Target, the NifU C-terminal domain-containing protein from a bacterial NIF iron-sulfur cluster assembly system: MKPVMSEKAQLVAEDVAPEDREIADQIKDLLETRVRPAVAGDGGDIIFRGFRDGVVTLKMQGSCAGCPSSTATLKHGIENLLKHYIPEVQSVTQAA

Starting nanobody: QVQLQESGGGLVQAGGSLRLSCAASGTDIENNIPGWYRQAPGKEREFVATITRRGFTRYADSVKGRFTISRDNAKNTVYLQMNSLKPEDTAVYYCAVDRLIGNDINDREYYWGQGTQVTVSS

Folding the sequences together gives this model.
């Protein structure tokens, strides 16, 4: 079953310090359970790319990626959610 | 309709233990964020504990190491095990669930139970 092993490139692409892995896993839990279902209804998706110095980096896909005003609104909603439950989060930014 | 029913409160001596339960109906605690809060007389309601879908827990500093949040998804119930209780833990304890409404991530609603009294005597 080899296609799953190619996802190691996604793990290497994540920008997370080793000491922050548990925080990153909590972030991903909230993204998976609260954010991805909400954006899927509009044809969008998000991918976790990193957490460093309090900043969460996400890649936005689909309908989420194509409109700057929709992207900014989504970013702020995600930011508010994460900051509420994970005190270490200070802001959310979009990956290129 | 979401309903949360707390139970397990009571009078206990300092150093004792209690286990609170919160049975939920009308919502699924596994896919939402349940938690416990408390309010002592004359104080604001304060956060105690939460648990996420994958089981990550967070606690207020005042209860870390003494309280444990857990859940039973098959019973749609969340628990708070309270050990080494102190008089300062005296409060009404509330179960809460942070529920996503619709597809708008900014449309969230907290549902609250009626509360259960915990009284810790010295």
């Amino acid at each position: 079953m080899k296609p799953v092993m190619s996802e190691k490139a996604q793990l290497v692409a994540e920008d997370v310090a080793p000491e922050d892995r548990e925080i990153a896993d909590q972030i991903k839990d909230l993204l998976e359970t609260r954010v991805r279902p909400a954006v899927a209804g509009d044809g969008g998706d998000i991918i976790f790319r990193g957490f460093r110095d309090g900043v969460v980096t996400l890649k936005m896909q689909g309908s989420c990626a194509g409109c700057p005003s929709s992207t900014a609104t989504l970013k702020h909603g995600i930011e508010n959610l994460l900051k509420h439950y994970i005190p270490e989060v200070q802001s959310v930014t979009q990956a290129a | 309709q979401v309903q949360l029913q707390e139970s397990g409160g009571g009078l206990v001596q300092a150093g004792g233990s209690l286990r609170l339960s919160c049975a939920a109906s009308g919502t699924d605690i596994e896919n939402n964020i349940p938690g416990w809060y408390r309010q002592a007389p004359g104080k604001e309601r304060e956060f105690v504990a939460t648990i996420t879908r994958r089981g990550f827990t967070r606690y207020a500093d005042s209860v870390k190491g003494r309280f444990t949040i857990s859940r039973d998804n098959a019973k749609n119930t969340v628990y708070l095990q309270m050990n080494s209780l102190k008089p300062e833990d005296t409060a009404v304890y509330y179960c809460a669930v942070d529920r996503l409404i619709g597809n708008d991530i900014n449309d969230r609603e907290y549902y609250w139970g009626q509360g259960t009294q915990v009284t810790v005597s010295s």

The site is mostly helical. One stretch of the target presents Asp25, Gln26, Asp29, Thr33, Arg34, Val35, Ala38 and Val39; another presents Leu74, Gly77, His84 and Tyr85, followed by a loop carrying Ile86, Pro87 and Glu88. All structures and outcomes here are computed, and every statement about binding rests on prediction rather than measurement. Mutations are always in the nanobody, which is numbered sequentially, and each candidate is compared with the running best, initially the starting sequence.

## Candidate 1

What follows from lysine in place of Arg54, histidine in place of both Phe56 and Arg58, and tyrosine in place of Asn103?

The candidate underperforms in silico and has no reliable pose. In the original CDR2, Phe56 rests against the target's Asp25, Gln26 and Asp29, while Arg58 hydrogen-bonds to Gln26 and pairs with Glu88. Histidine is shorter than arginine and usually uncharged, so that salt bridge may be lost, although no mutation is isolated.

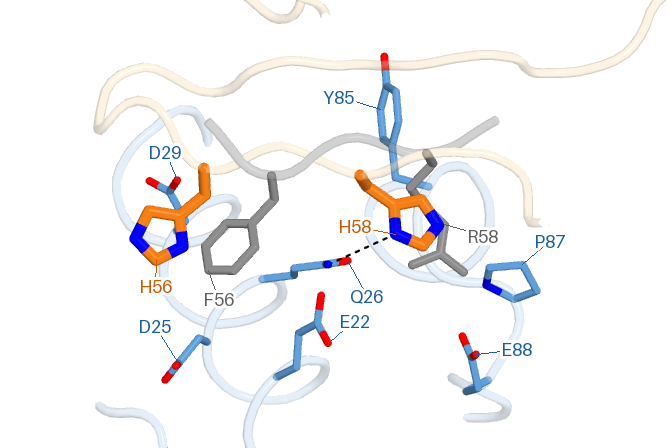
Histidine in place of Phe56 and Arg58 near target Asp25, Gln26, Asp29 and Glu88, with old side chains gray, new ones orange and target residues blue. Dashes in these pictures mark polar contacts in a single prediction; the description keeps to bonds found in a majority of the models.

## Candidate 2

How does the nanobody fare with isoleucine in place of Asp28, glutamate in place of Asp98, threonine in place of Arg99 and proline in place of Ile105?

It scores below the running best, with its placement uncertain. In CDR3, Asp98 had bonded to the target's Arg34 and Tyr85, and Ile105 had lain against Val35, Gly77 and Ile78. Disturbing either could be costly, whereas the nanobody's Asp28 and Arg99 had little or no contact to lose.

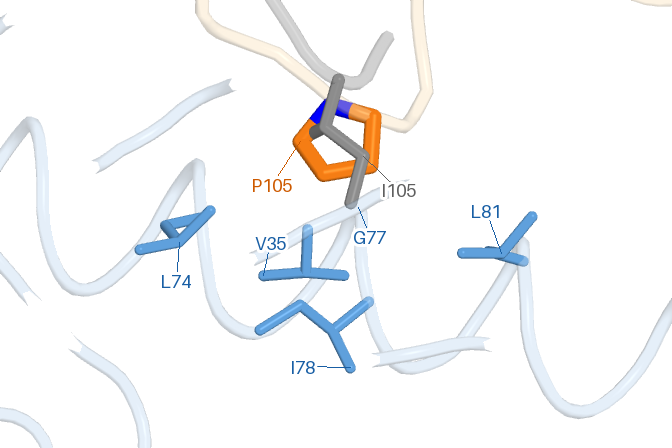
Proline in place of Ile105, beside target Val35, Leu74, Gly77 and Ile78.

## Candidate 3

What about valine in place of Arg53, proline in place of Ile105, threonine in place of Asn106 and arginine in place of Asp107?

This combination outperforms the start in silico and becomes the running best. Pro105 nestles against the target's Val35, Ala38, Val39 and Leu74, a nonpolar patch that plausibly suits its compact ring. Thr106 settles on target Gly77, which asparagine only grazed. Val53 keeps the contact with target Thr33, and Arg107 makes no lasting contact. The credit is shared, but proline at 105 is evidently acceptable in this company.

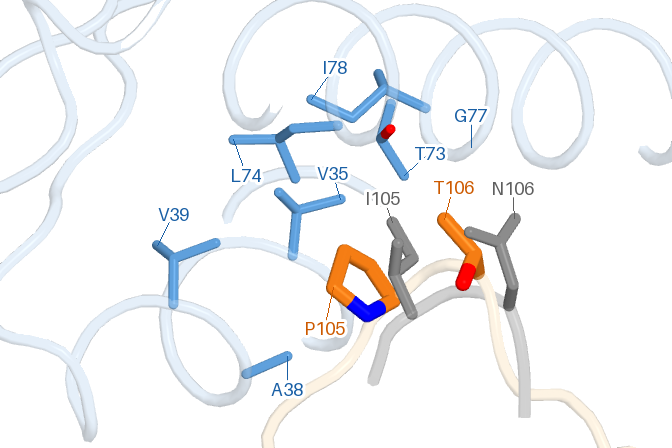
Proline in place of Ile105 and threonine in place of Asn106, near target Val35, Ala38, Val39, Leu74 and Gly77.

## Candidate 4

What does tyrosine in place of Arg108 do on its own?

The candidate is predicted to bind more weakly. This CDR3 arginine lies against the target's His84, whereas tyrosine lies against Arg34 and Leu81. The exchange appears unfavorable in this background, though the contacts alone do not say why.

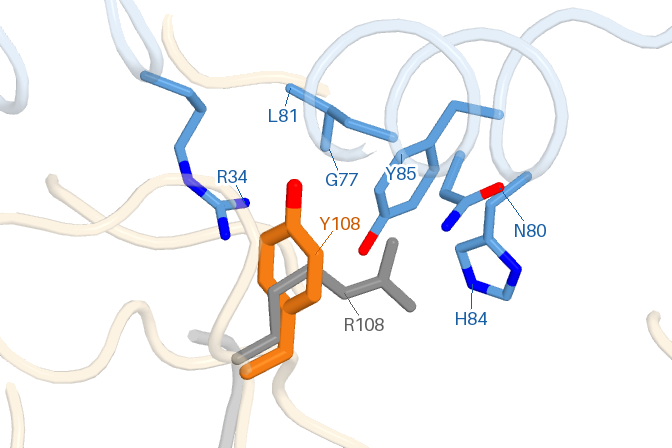
Tyrosine in place of Arg108, among target Arg34, Leu81, His84 and Tyr85.

## Candidate 5

What comes of asparagine in place of Thr52, tyrosine in place of Phe56, isoleucine in place of Asp104 and glutamine in place of Arg108?

The result scores far below the running best, and no dependable pose emerges. Thr52 had hydrogen-bonded to the target's Asp29, which Phe56 also touches, and Arg108 had met His84. Changing both CDR2 residues may upset a close fit around Asp29, but the CDR3 mutations could also contribute.

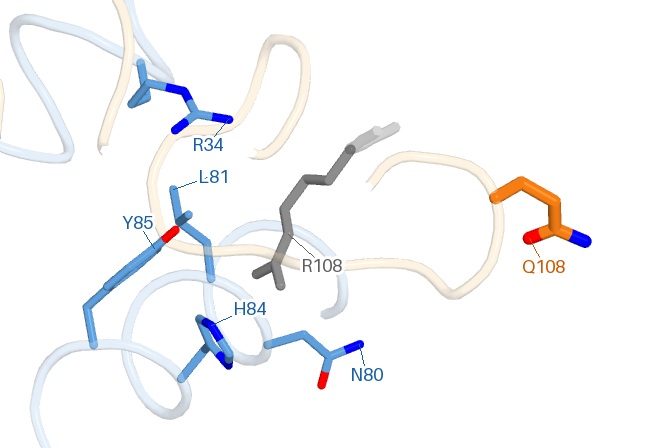
Glutamine in place of Arg108, laid onto the earlier design's pose near target Arg34, Leu81 and His84.

## Candidate 6

How do arginine in place of Thr52, histidine in place of Gly55, tyrosine in place of Arg58 and leucine in place of Arg108 affect the prediction?

Binding is predicted to be much weaker, with no trustworthy pose. Arginine could in principle pair with the target's Asp29, but may be too long for the space Thr52 occupies. Tyrosine at 58 cannot reproduce the salt bridge to target Glu88. Neither explanation is tested separately.

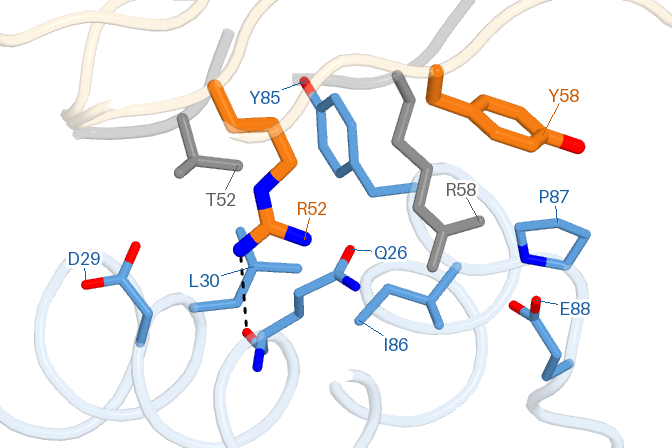
Arginine in place of Thr52 and tyrosine in place of Arg58, near target Gln26, Asp29, Tyr85 and Glu88.

## Candidate 7

What happens in CDR3 with arginine in place of Asp98, histidine in place of Leu100, isoleucine in place of Asn103 and tyrosine in place of Arg108?

The candidate underperforms badly in silico and cannot be placed with confidence. Asp98 had paired with the target's Arg34, so arginine here would likely turn attraction into repulsion. The contacts of Leu100 with target Arg34 and of Asn103 with target Ala38 are also at risk.

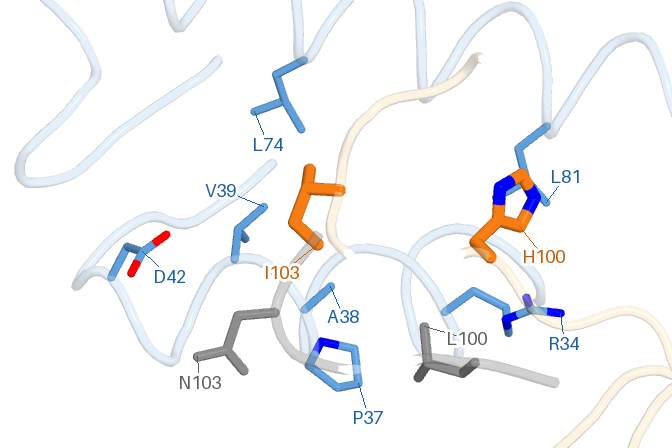
Histidine in place of Leu100 and isoleucine in place of Asn103, laid onto the earlier design's pose near target Arg34, Pro37 and Ala38.

## Candidate 8

Where do methionine in place of Gly55, tyrosine in place of Arg58, glutamate in place of Asp98 and threonine in place of Gly102 leave the design?

They leave it scoring far below the running best, without a settled pose. Tyrosine removes the charge facing the target's Glu88, and glutamate may overshoot the position from which Asp98 meets target Arg34 and Tyr85. Both glycines only brushed the target, but replacing them could strain their loops.

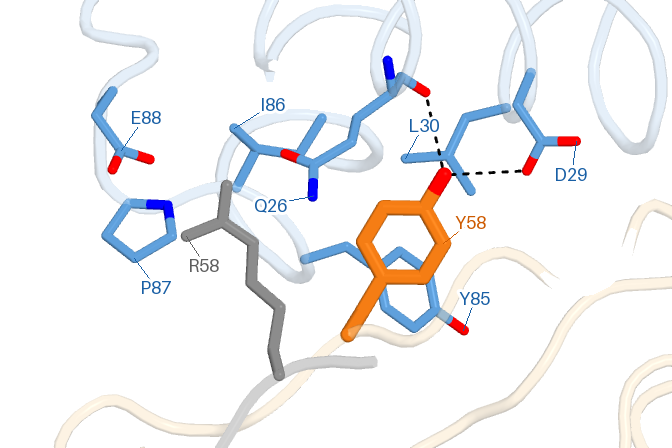
Tyrosine in place of Arg58, beside target Gln26, Tyr85, Ile86, Pro87 and Glu88.

## Candidate 9

What is the effect of serine in place of Gly55, lysine in place of Arg58, isoleucine in place of Leu100 and aspartate in place of Asn103?

The nanobody is predicted to bind much more weakly, and its pose is unresolved. Lysine keeps the charge but lacks the broad guanidinium group of Arg58, which reaches the target's Gln26, Glu88 and Tyr85 backbone. Charge alone may be insufficient, though the other mutations cloud that inference.

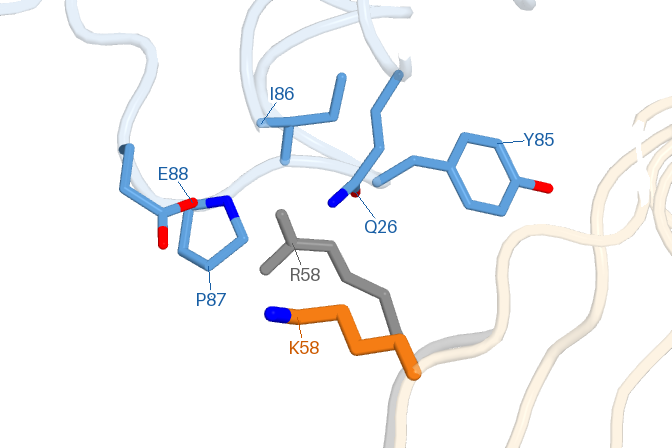
Lysine in place of Arg58, near target Gln26, Tyr85 and Glu88.

## Candidate 10

How does leucine in place of Asp98 fare alone?

It underperforms by a wide margin in silico, yielding no credible pose. Leucine is roughly aspartate's shape but can form neither the salt bridge to the target's Arg34 nor the hydrogen bond to its Tyr85. Because this mutation is isolated, it strongly suggests that the carboxylate anchors CDR3.

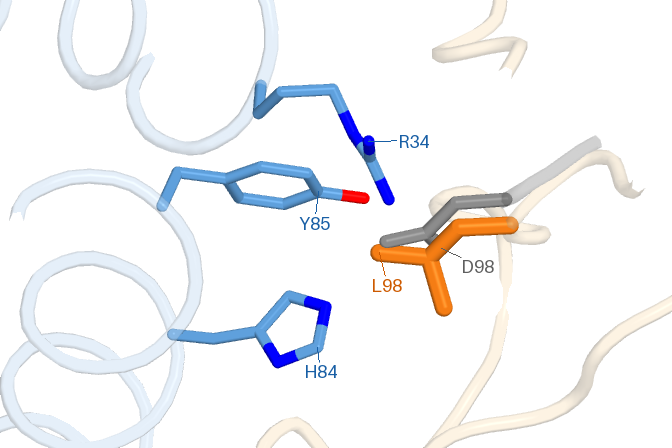
Leucine in place of Asp98, laid onto the earlier design's pose beside target Arg34, His84 and Tyr85.

## Candidate 11

What results from leucine in place of Pro34, tyrosine in place of Thr50, serine in place of Asn103 and tyrosine in place of Arg108?

The candidate scores above the running best and replaces it. Thr50 in CDR2 simply touched the target's Tyr85; tyrosine keeps that contact and adds a hydrogen bond to its backbone, a plausible source of the gain. The nanobody's Leu34 makes no steady contact, Ser103 skims target Ala38, Val39 and Asp42, and Tyr108 skims target Arg34. Tyr108 was unfavorable alone, so its companions may offset it or alter its role. Meanwhile, Arg54 gains a salt bridge to target Glu32 but loses its backbone hydrogen bond to target Asp29.

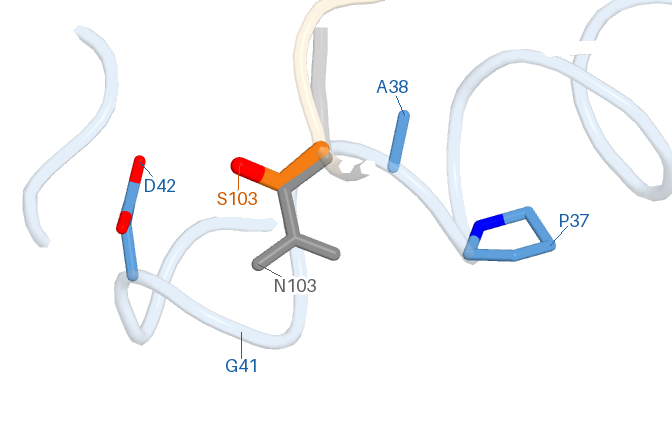
Serine in place of Asn103, near target Pro37, Ala38, Gly41 and Asp42.

## Candidate 12

What does glycine in place of Arg54 do?

It is predicted to tighten binding and is carried forward. Arginine lay against the target's Asp29, Glu32 and Thr33, with a salt bridge to Glu32. Glycine gives these up but restores the backbone hydrogen bond to Asp29. Its flexibility may let CDR2 seat better, which seems to matter more than an exposed charge pair.

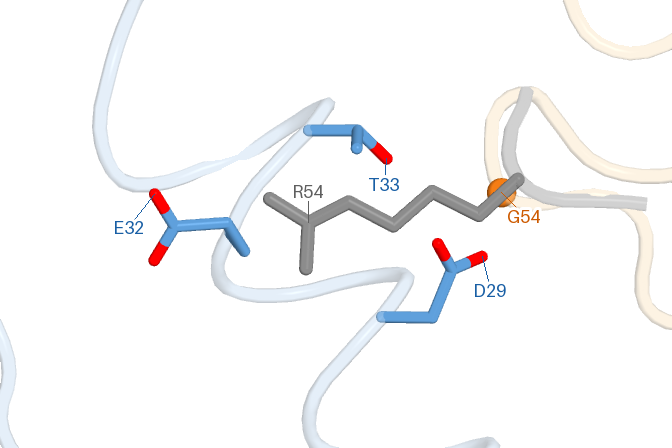
Glycine in place of Arg54, beside target Asp29, Glu32 and Thr33.

## Candidate 13

And valine in place of Phe56?

This candidate scores below the running best. The phenyl ring spans the target's Asp25, Gln26 and Asp29, whereas valine reaches only Asp29. Gly54 also loses its bond to target Asp29, and Arg58 its contact with target Ile86, suggesting that the ring helps position the surrounding CDR2 residues.

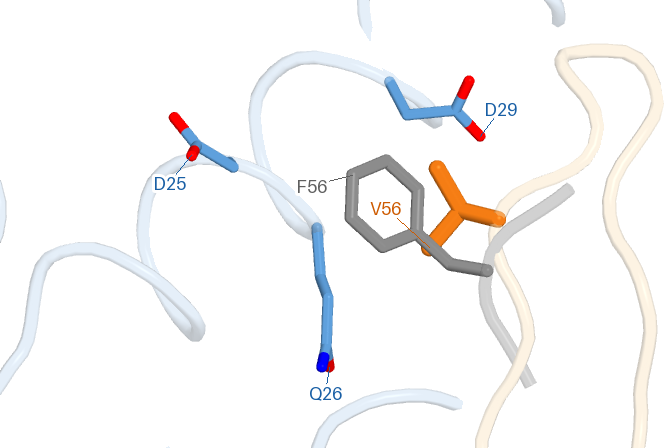
Valine in place of Phe56, against target Asp25, Gln26 and Asp29.

## Candidate 14

What follows from tyrosine in place of Asn32, threonine in place of Tyr50, arginine in place of Val53 and asparagine in place of Thr106?

Predicted binding is much weaker, and the pose is indeterminate. The nanobody's Asn32 had no stable contact. The other mutations restore starting residues, probably sacrificing Tyr50's bond to the backbone of target Tyr85 and loosening the contact with target Gly77. Their separate costs are unknown.

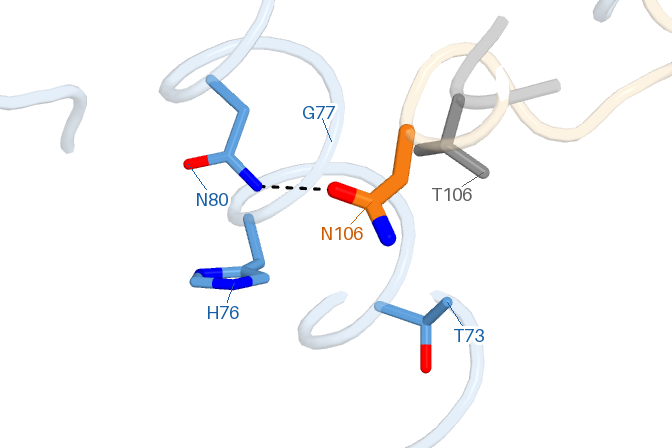
Asparagine in place of Thr106, near target Thr73, His76, Gly77 and Asn80.

## Candidate 15

How does the design respond to threonine in place of both Tyr50 and Val53, glutamate in place of Asp98 and glycine in place of Ser103?

It scores far below the running best, with no convincing pose. Tyr50 and Asp98 both hydrogen-bond to the target's Tyr85, so shortening one and lengthening the other may undo that grip. Every candidate carrying Glu98 underperforms, though always alongside other mutations.

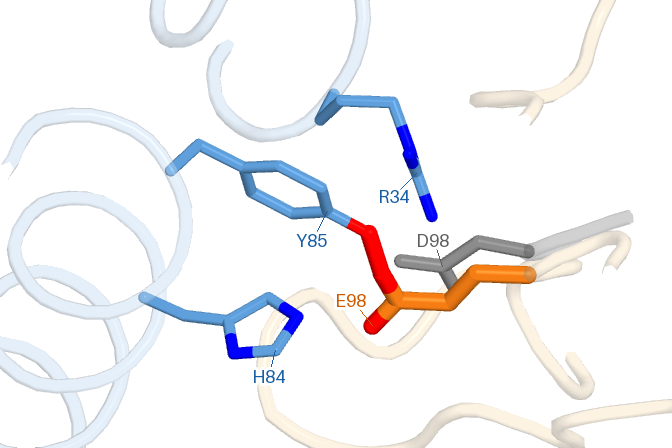
Glutamate in place of Asp98, beside target Arg34, His84 and Tyr85.

## Candidate 16

What about leucine in place of Ile33, histidine in place of Thr52, arginine in place of Gly54 and asparagine in place of Phe56?

The candidate heavily underperforms in silico and lacks a reliable pose. Thr52, Gly54 and Phe56 all converge on the target's Asp29, so that fit is probably disrupted. Leucine may also disturb CDR1, where Ile33 lay against target Arg34 and Tyr85.

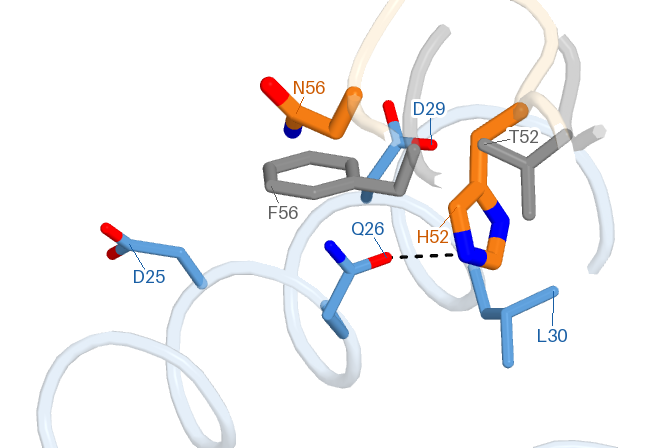
Histidine in place of Thr52 and asparagine in place of Phe56, near target Asp25, Gln26, Asp29 and Leu30.

## What the target favors

Candidate 12 is the overall best, combining its glycine with the mutations of candidates 3 and 11. It scores far above the start, although its predicted interface is only moderately confident.

Its sequence: QVQLQESGGGLVQAGGSLRLSCAASGTDIENNILGWYRQAPGKEREFVAYITVGGFTRYADSVKGRFTISRDNAKNTVYLQMNSLKPEDTAVYYCAVDRLIGSDPTRYEYYWGQGTQVTVSS

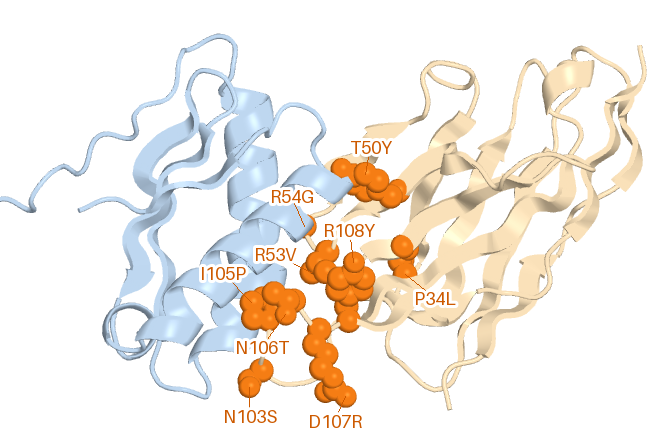
The final complex, with the target pale blue, the nanobody pale orange and side chains that differ from the start as orange spheres.

The predictions favor a short acidic side chain at nanobody position 98, bonded to the target's Arg34 and Tyr85. Around it, Ile33 and Leu100 cover target Arg34, while Tyr50 hydrogen-bonds to the backbone of target Tyr85 and Tyr110 to target His84 and Tyr85.

In CDR2, they favor a small hydroxyl at 52 and glycine at 54 to engage target Asp29, a phenyl ring at 56 across the helix, and arginine at 58 reaching target Gln26 and Glu88. Compact residues complete the modelled fit: Val53 on target Thr33, Pro105 on the nonpolar patch around target Val35 and Leu74, and Thr106 on target Gly77.

The clearest things to avoid are a nonpolar replacement for Asp98 and a small side chain at 56. Replacing Thr52, Gly55 or Arg58 also accompanies weaker predicted binding every time, though only in combination with other mutations.